A binder for this site has to cover aromatic side chains while accommodating the charged and polar groups among them, which are costly to bury without a partner. The target is a nucleotidyltransferase domain-containing protein from Acinetobacter, possibly a single domain of it, and the binder is a 92-residue minibinder. All structures, and all reported gains, losses and neutral effects, are computational estimates rather than measurements.

Target sequence: MLEFNNLYKEFKILKIDCHIYLFGSYLYNKNWADLDVLIIYKDYEDISMIKKVFSQNLLNTPLDLNFMTEEEEIFYNFINQTNAQQIFPKDIY

Starting binder: MSREEPRLSPEELIRAARLLSERIDVDVKLTKIKNGYMAMISRSERDRMAIEIRPVSGDRFLFTVLALRDPERAERYFREYVRIVEEVLAER

Predicted starting complex, target first:
Amino acid sequence: MLEFNNLYKEFKILKIDCHIYLFGSYLYNKNWADLDVLIIYKDYEDISMIKKVFSQNLLNTPLDLNFMTEEEEIFYNFINQTNAQQIFPKDIY
Amino acid sequence: MSREEPRLSPEELIRAARLLSERIDVDVKLTKIKNGYMAMISRSERDRMAIEIRPVSGDRFLFTVLALRDPERAERYFREYVRIVEEVLAER
């Protein structure tokens, strides 16, 4: 079972404006192989830092990071088509 | 652009995706979606297209190219993927 709390803290400190979703086998299978991640980014320049945050906080996890703008996600209808589940932001009161 | 083909197994679709990735030196990921599959093809975070693969009547798949940017390149990749799909089917 993966824990994402440190990753959330880093995104908040760095003030990176993105929305992050999980999809694929991690959501359905205890014996998942890769972590399939969708990152909806606003600034292209944030991509390298987002990659760094993931790699530093999920060291032994094979990562499949998928970057899309909001426009691309709408075009593909990706969140709906994959039943992706949001993991960031998580500021719920 | 779209093309109908006989239905392929998930393993056959994955094999076709791997062959495309090798032939044109791109990343190809096949993802299951609610009604079929989506093959995401990318050269970078800004150079992405998709091929939606949906079941249709007659035990067939409908392959449809989806590209927000660079539709001419997307159509070239689509034609190559369909050619590979036909090669895989011919091996049966």

On the target, F75, Y76 and F78 form a helical aromatic patch, with E71 and E72 nearby, while strands present D36, D64 and N66. The binder faces them with its own strands and loops. Each variant is compared with the template, the best design up to that point.

## Variant 1: L66→F

Introduce L66→F and what you get is a predicted decline in binding. On binder strand 5, leucine and phenylalanine both rest against target F75 and Y76, so the contacts do not explain the loss. The larger, more rigid ring may fit less well into a space that leucine already fills. The template keeps L66.

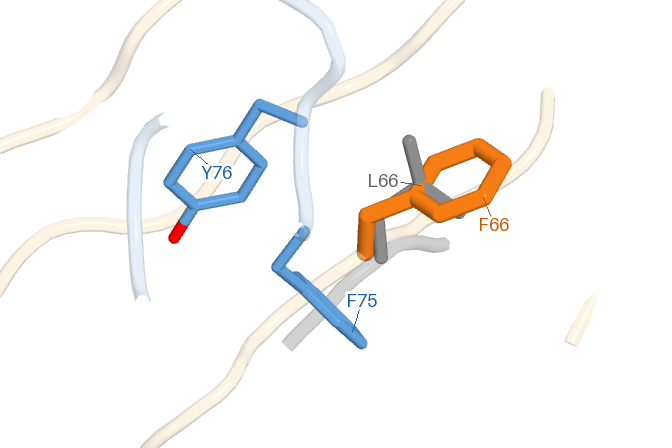
L66→F beside target F75 and Y76, with the old side chain in gray, the new one in orange and target residues in blue. These views use one predicted model apiece and draw its polar contacts as dashes; the discussion ignores those that don't recur across predictions.

## Variant 2: E45→Y

With E45→Y, the modelled complex stays about as strong as before. The binder's loop glutamate lies against target I47 and F67 and forms a salt bridge with K51. Tyrosine keeps these neighbors, hydrogen-bonds to K51 instead and also reaches Y44. The added packing may offset the lost charge pair. The edit is not retained.

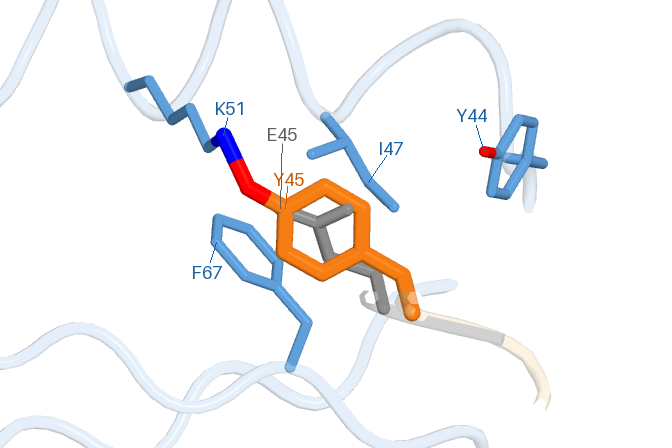
E45→Y with target Y44, I47, K51 and F67.

## Variant 3: T31→I

According to the prediction, the T31→I variant binds the target better than the template. On binder strand 2, threonine contacts target F23, whereas isoleucine meets F78. Binder K29 also trades packing against target D64 for a hydrogen bond to N66. Isoleucine keeps the β-branching that suits a strand and replaces a hydroxyl with hydrocarbon, a likely advantage among aromatic rings. This variant becomes the template.

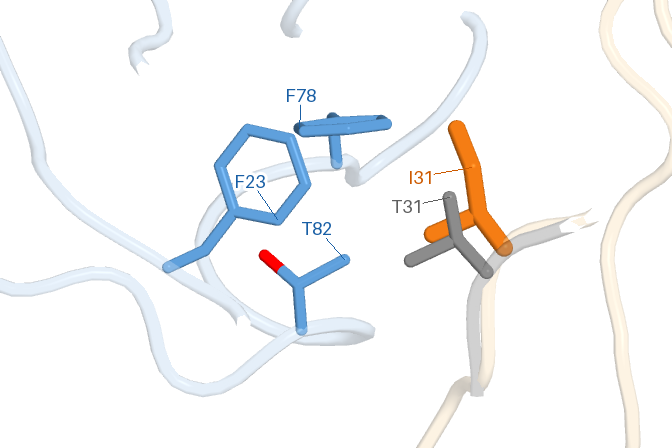
T31→I with target F23, F78 and T82.

## Variant 4: A67→E

Introducing A67→E brings a decline in computed binding. Either residue at this binder loop position only grazes target F75. Binder R48 loses its backbone hydrogen bond to target Y76 and binder L68 leaves target E71, although binder K29 and I31 gain packing. A long, charged side chain may unsettle the loop, and A67 stays.

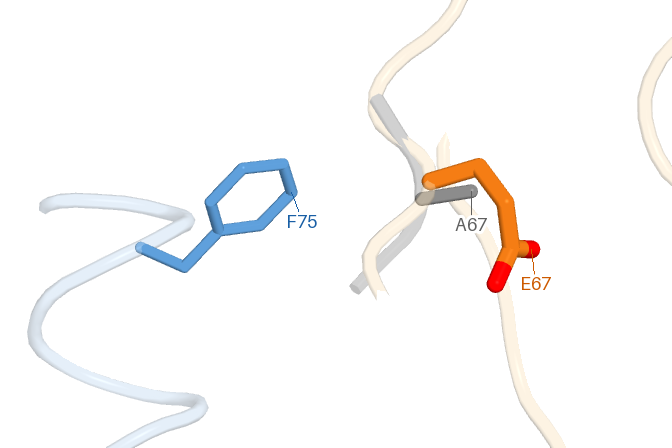
A67→E beside target F75.

## Variant 5: F61→Q

After F61→Q, the predicted strength of the complex is much the same. Neither side chain at this position on binder strand 5 keeps contact with the target, which probably explains the tolerance. Elsewhere, binder R48 gains packing with target M68 and binder K34 loses it with target N83. The template is unchanged.

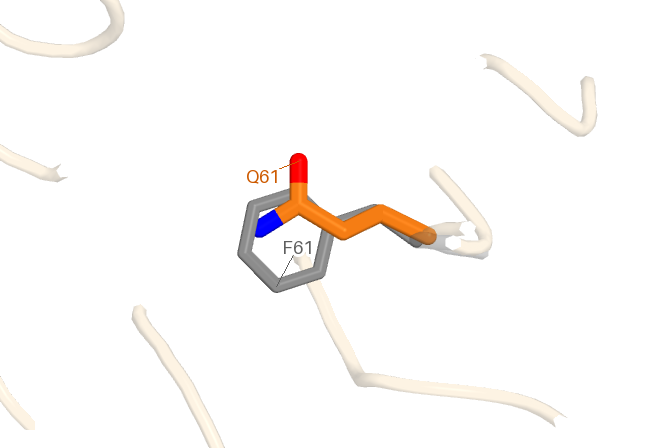
The site of F61→Q, with no target residue near enough to draw.

## Variant 6: M38→L

The M38→L variant is predicted to bind about as well as the template. Methionine on binder strand 3 only brushes target Y76 and F78, while leucine settles against F78. Binder K29 regains packing with target D64, but binder E52 loses its hydrogen bond to target Q81. Either hydrophobic side chain appears adequate, and M38 remains.

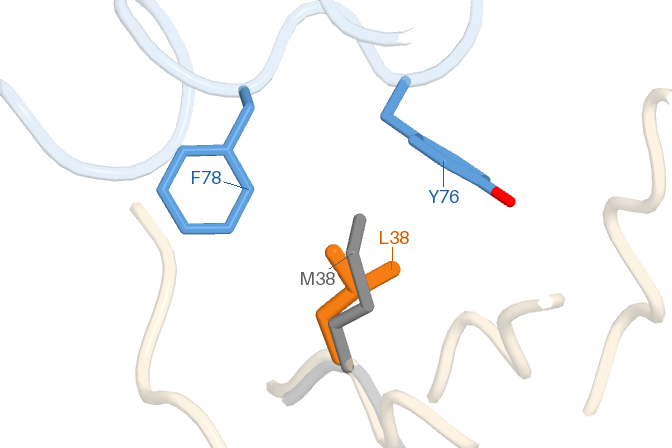
M38→L with target Y76 and F78.

## Variant 7: R69→S

Introduce R69→S and the model shows no real shift in binding. The binder's loop arginine forms salt bridges with target E71 and E72, neither of which serine engages, and binder L68 also loses contact with E71. These charge pairs may contribute little because water competes for both partners. The edit is not carried forward.

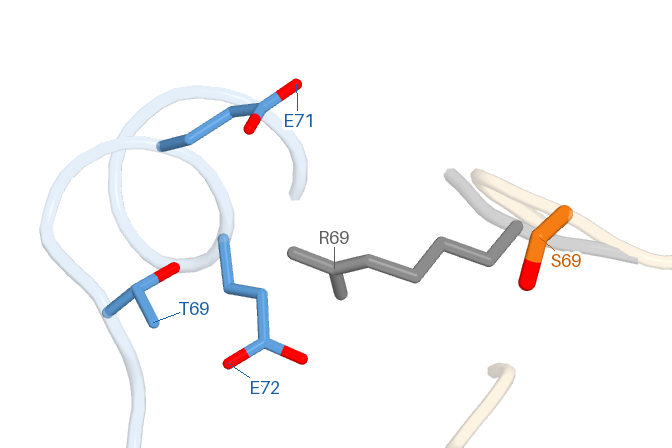
R69→S with target T69, E71 and E72.

## Variant 8: R54→K

With R54→K, the complex holds about as before in the prediction. Arginine on binder strand 4 has no lasting contact with the target, and lysine only skims target Q81. Binder K29 and I31 pick up packing with target D64 and F23, respectively, to no evident benefit. A charge-conserving edit at the margin seems to matter little, and R54 stays.

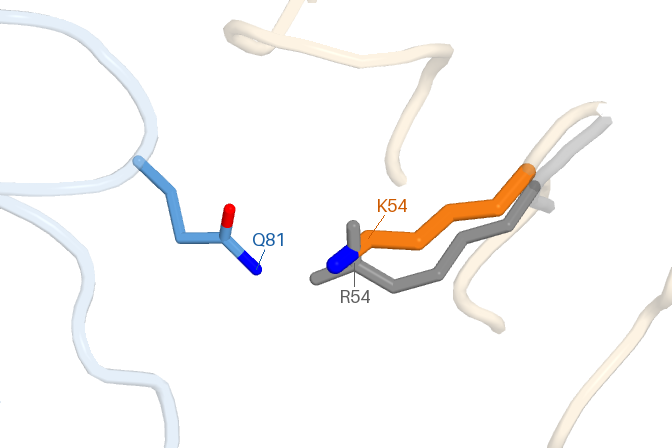
R54→K near target Q81.

## Variant 9: A67→K

According to the prediction, the A67→K variant binds worse than the template. Lysine, like alanine, makes only glancing contact with target F75, and the contacts offer no explanation. Since glutamate also fares worse here, the sign of the charge is unlikely to be the cause. This binder loop may prefer a small, uncharged residue, and it keeps alanine.

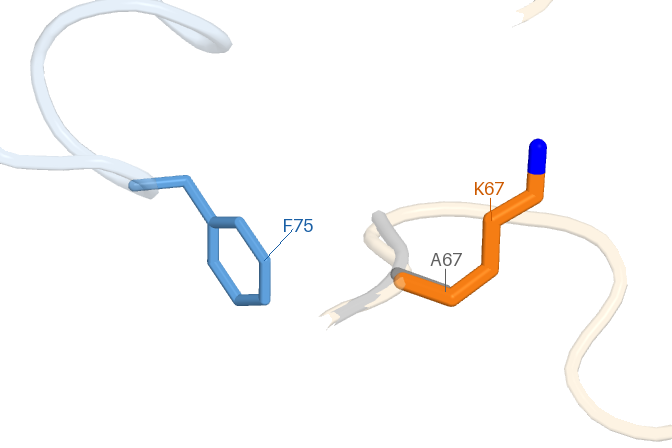
A67→K beside target F75.

## Variant 10: D47→P

Introduce D47→P and what you get is a predicted improvement in binding. Aspartate on binder strand 4 makes no sustained contact, whereas proline sits against target E72 and Y76. Binder K29 gains a hydrogen bond to the backbone of target L65. In exchange, binder E45 and R48 lose their contacts with target F67, and R48 its salt bridge with target E72.

Proline plausibly helps by offering a nonpolar ring to Y76, removing a negative charge near E72 and restricting the backbone, though these effects cannot be separated. The template now carries T31→I + D47→P.

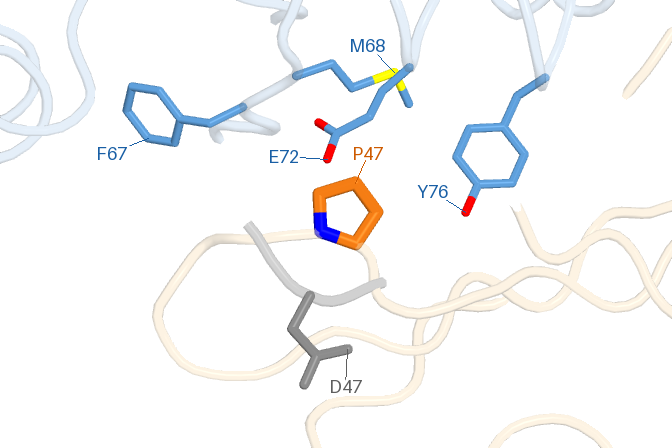
D47→P with target F67, M68, E72 and Y76, the old binder overlaid on the new pose.

## Variant 11: R46→Y

Owing to R46→Y, the modelled complex weakens. In the template, this arginine on binder strand 4 lies against target Y44 and forms a salt bridge with E72. Tyrosine contacts Y44, I47 and F67 but gives up the charge pair. Binder K29 also exchanges its hydrogen bonds to target L65 and N66 for a salt bridge with D36, and binder E45 shifts. The extra packing apparently fails to repay these changes, so R46 is kept.

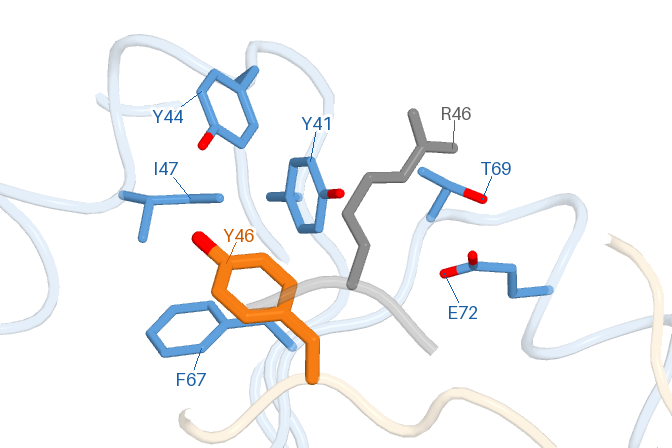
R46→Y with target Y41, Y44, I47, F67, T69 and E72.

## Variant 12: R48→P

The R48→P variant is predicted to bind far worse than the template. Arginine and proline both have only marginal contact with target Y76, but the neighboring binder P47 loses its hold on target E72 and Y76. A second consecutive proline, lacking an amide hydrogen and restricted in its backbone angles, probably distorts strand 4. The edit is dropped.

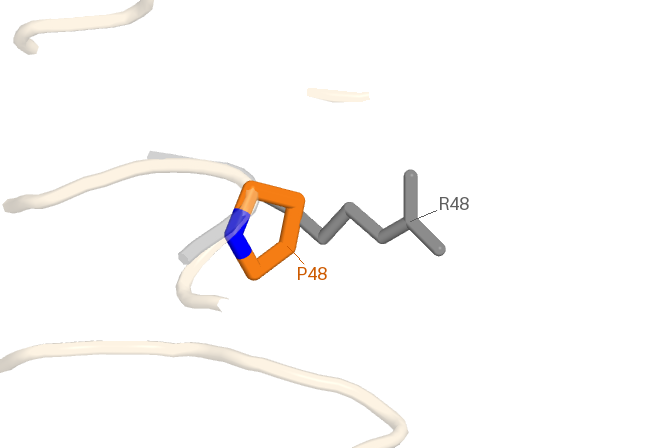
The site of R48→P, with no target residue within drawing range.

## Variant 13: E52→K

Introducing E52→K leaves computed binding essentially unchanged. Glutamate on binder strand 4 hydrogen-bonds to target Q81, which lysine merely brushes. Tolerance of both the lost bond and the reversed charge suggests that this polar contact adds little. The template retains E52.

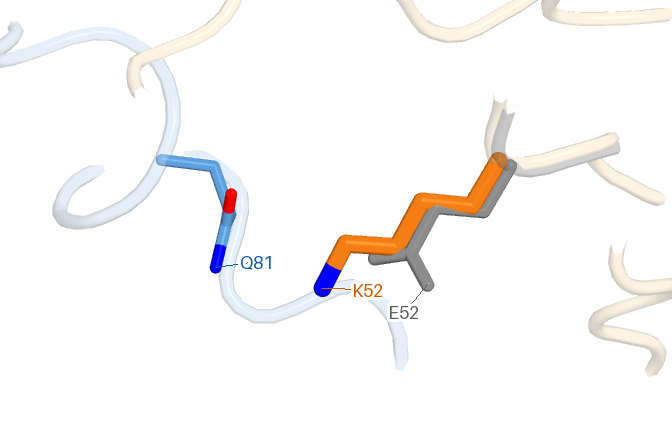
E52→K beside target Q81.

## Variant 14: R43→Y

Owing to R43→Y, the complex weakens in the prediction. Neither residue at this position on binder strand 3 engages the target. Yet binder K29 loses its hydrogen bond to target L65, and binder E45 and P47 lose packing with target I47 and E72, respectively. The effect therefore seems indirect, perhaps through the shape of the adjoining turn. R43 stays.

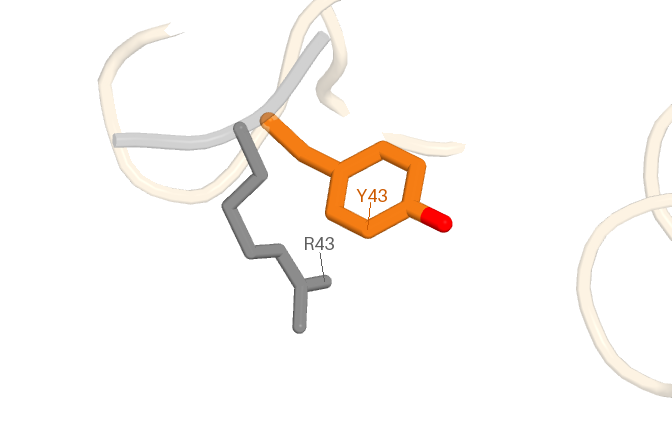
The site of R43→Y, with no target residue close enough to show.

## Variant 15: K29→M

According to the prediction, the K29→M variant binds much as the template does. Lysine on binder strand 2 forms a salt bridge with target D64 and hydrogen bonds to N66 and the L65 backbone. Methionine replaces these with packing against F23 and D64. Binder M38 meets target F78, binder E45 shifts toward target L65 and F67, and binder P47 leaves target E72. The new contacts may balance those lost, and the template keeps K29.

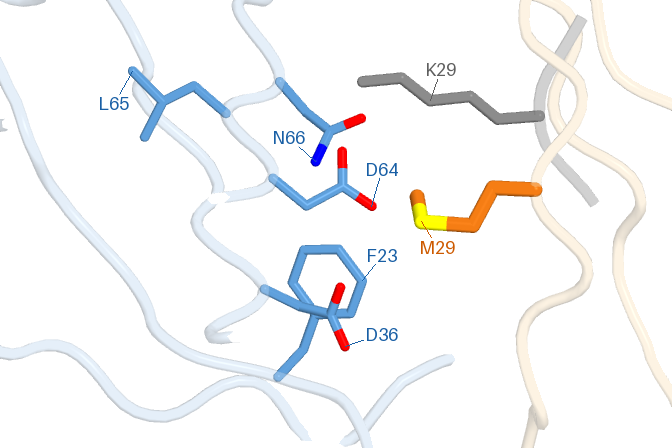
K29→M with target F23, D36, D64, L65 and N66.

## Variant 16: M49→D

Introduce M49→D and no clear shift in predicted binding follows. Methionine on binder strand 4 hardly reaches target Y76. With aspartate, the backbone at this position hydrogen-bonds to Y76, while binder L68 loses contact with target E71. The new bond does not use the acidic side chain, whose identity may matter little. The edit is not adopted.

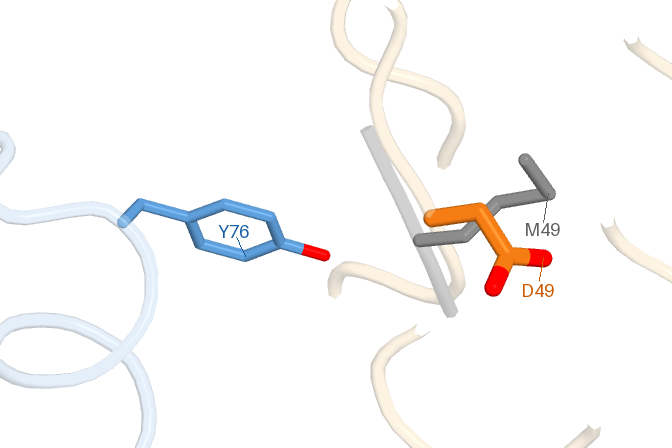
M49→D near target Y76.

## Variant 17: S42→K

Owing to S42→K, the modelled complex strengthens. Serine on binder strand 3 has no stable partner on the target, while lysine forms a salt bridge with target D64 and a hydrogen bond to N66. Binder K29 gives up its hydrogen bonds to target L65 and N66 and pairs with D36 as well as D64. Binder K34 and M38 gain packing with target Q81 and F78, respectively, and binder M40 leaves target Y76. A second long, positive side chain probably complements the acidic strands better than K29 alone. This variant becomes the template.

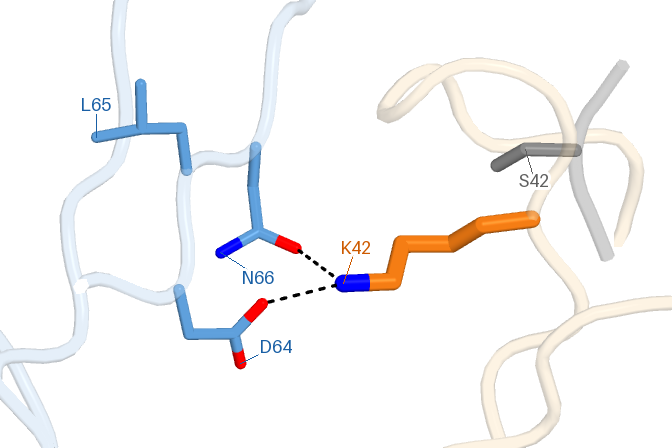
S42→K with target D64, L65 and N66.

## The resulting design

The best design overall carries T31→I + D47→P + S42→K. It is predicted to bind far better than the starting design, and its interface is modelled with confidence.

Final binder: MSREEPRLSPEELIRAARLLSERIDVDVKLIKIKNGYMAMIKRSERPRMAIEIRPVSGDRFLFTVLALRDPERAERYFREYVRIVEEVLAER

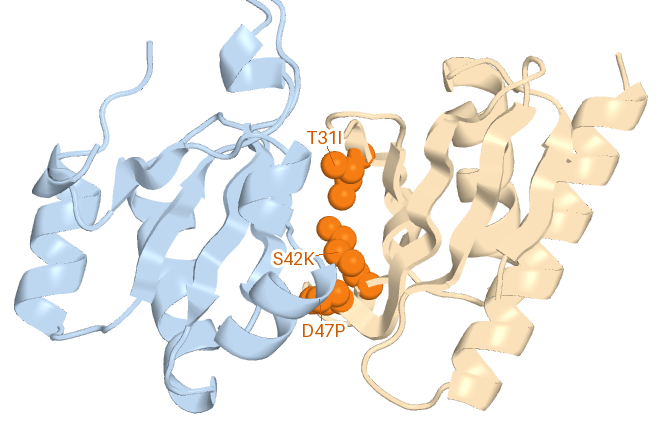
The whole final complex, with the target in pale blue, the binder in pale orange and side chains that differ from the start as orange spheres.

## What the target wants from a binder

The predictions favor moderately sized nonpolar side chains over the aromatic patch. Binder I31 covers target F23 and F78, binder P47 meets target M68 and Y76, and binder L66 lies against target F75 and Y76. Binder M38, M40, A50 and L68 complete this surface, though only position 38 among them is tested, and it also accepts leucine.

Opposite the acidic strands, the models favor lysine at binder position 42, paired with target D64 and N66. Binder K29 adds salt bridges with D36 and D64, although methionine is tolerated there before K42 is present. Arginine is preferred to tyrosine at binder position 46. Binder K34 hydrogen-bonds to target N80 and Q81, but its importance is untested. The charged side chains of binder E45, E52 and R69 appear individually replaceable.

The predictions argue against phenylalanine at binder position 66, glutamate or lysine at 67, tyrosine at 43 or 46 and, most strongly, proline at 48 beside P47. Positions 43, 48 and 67 make little or no direct contact in the templates tested, so the residues that appear to hold the contacting strands and loops in shape need as much care as those that meet the target.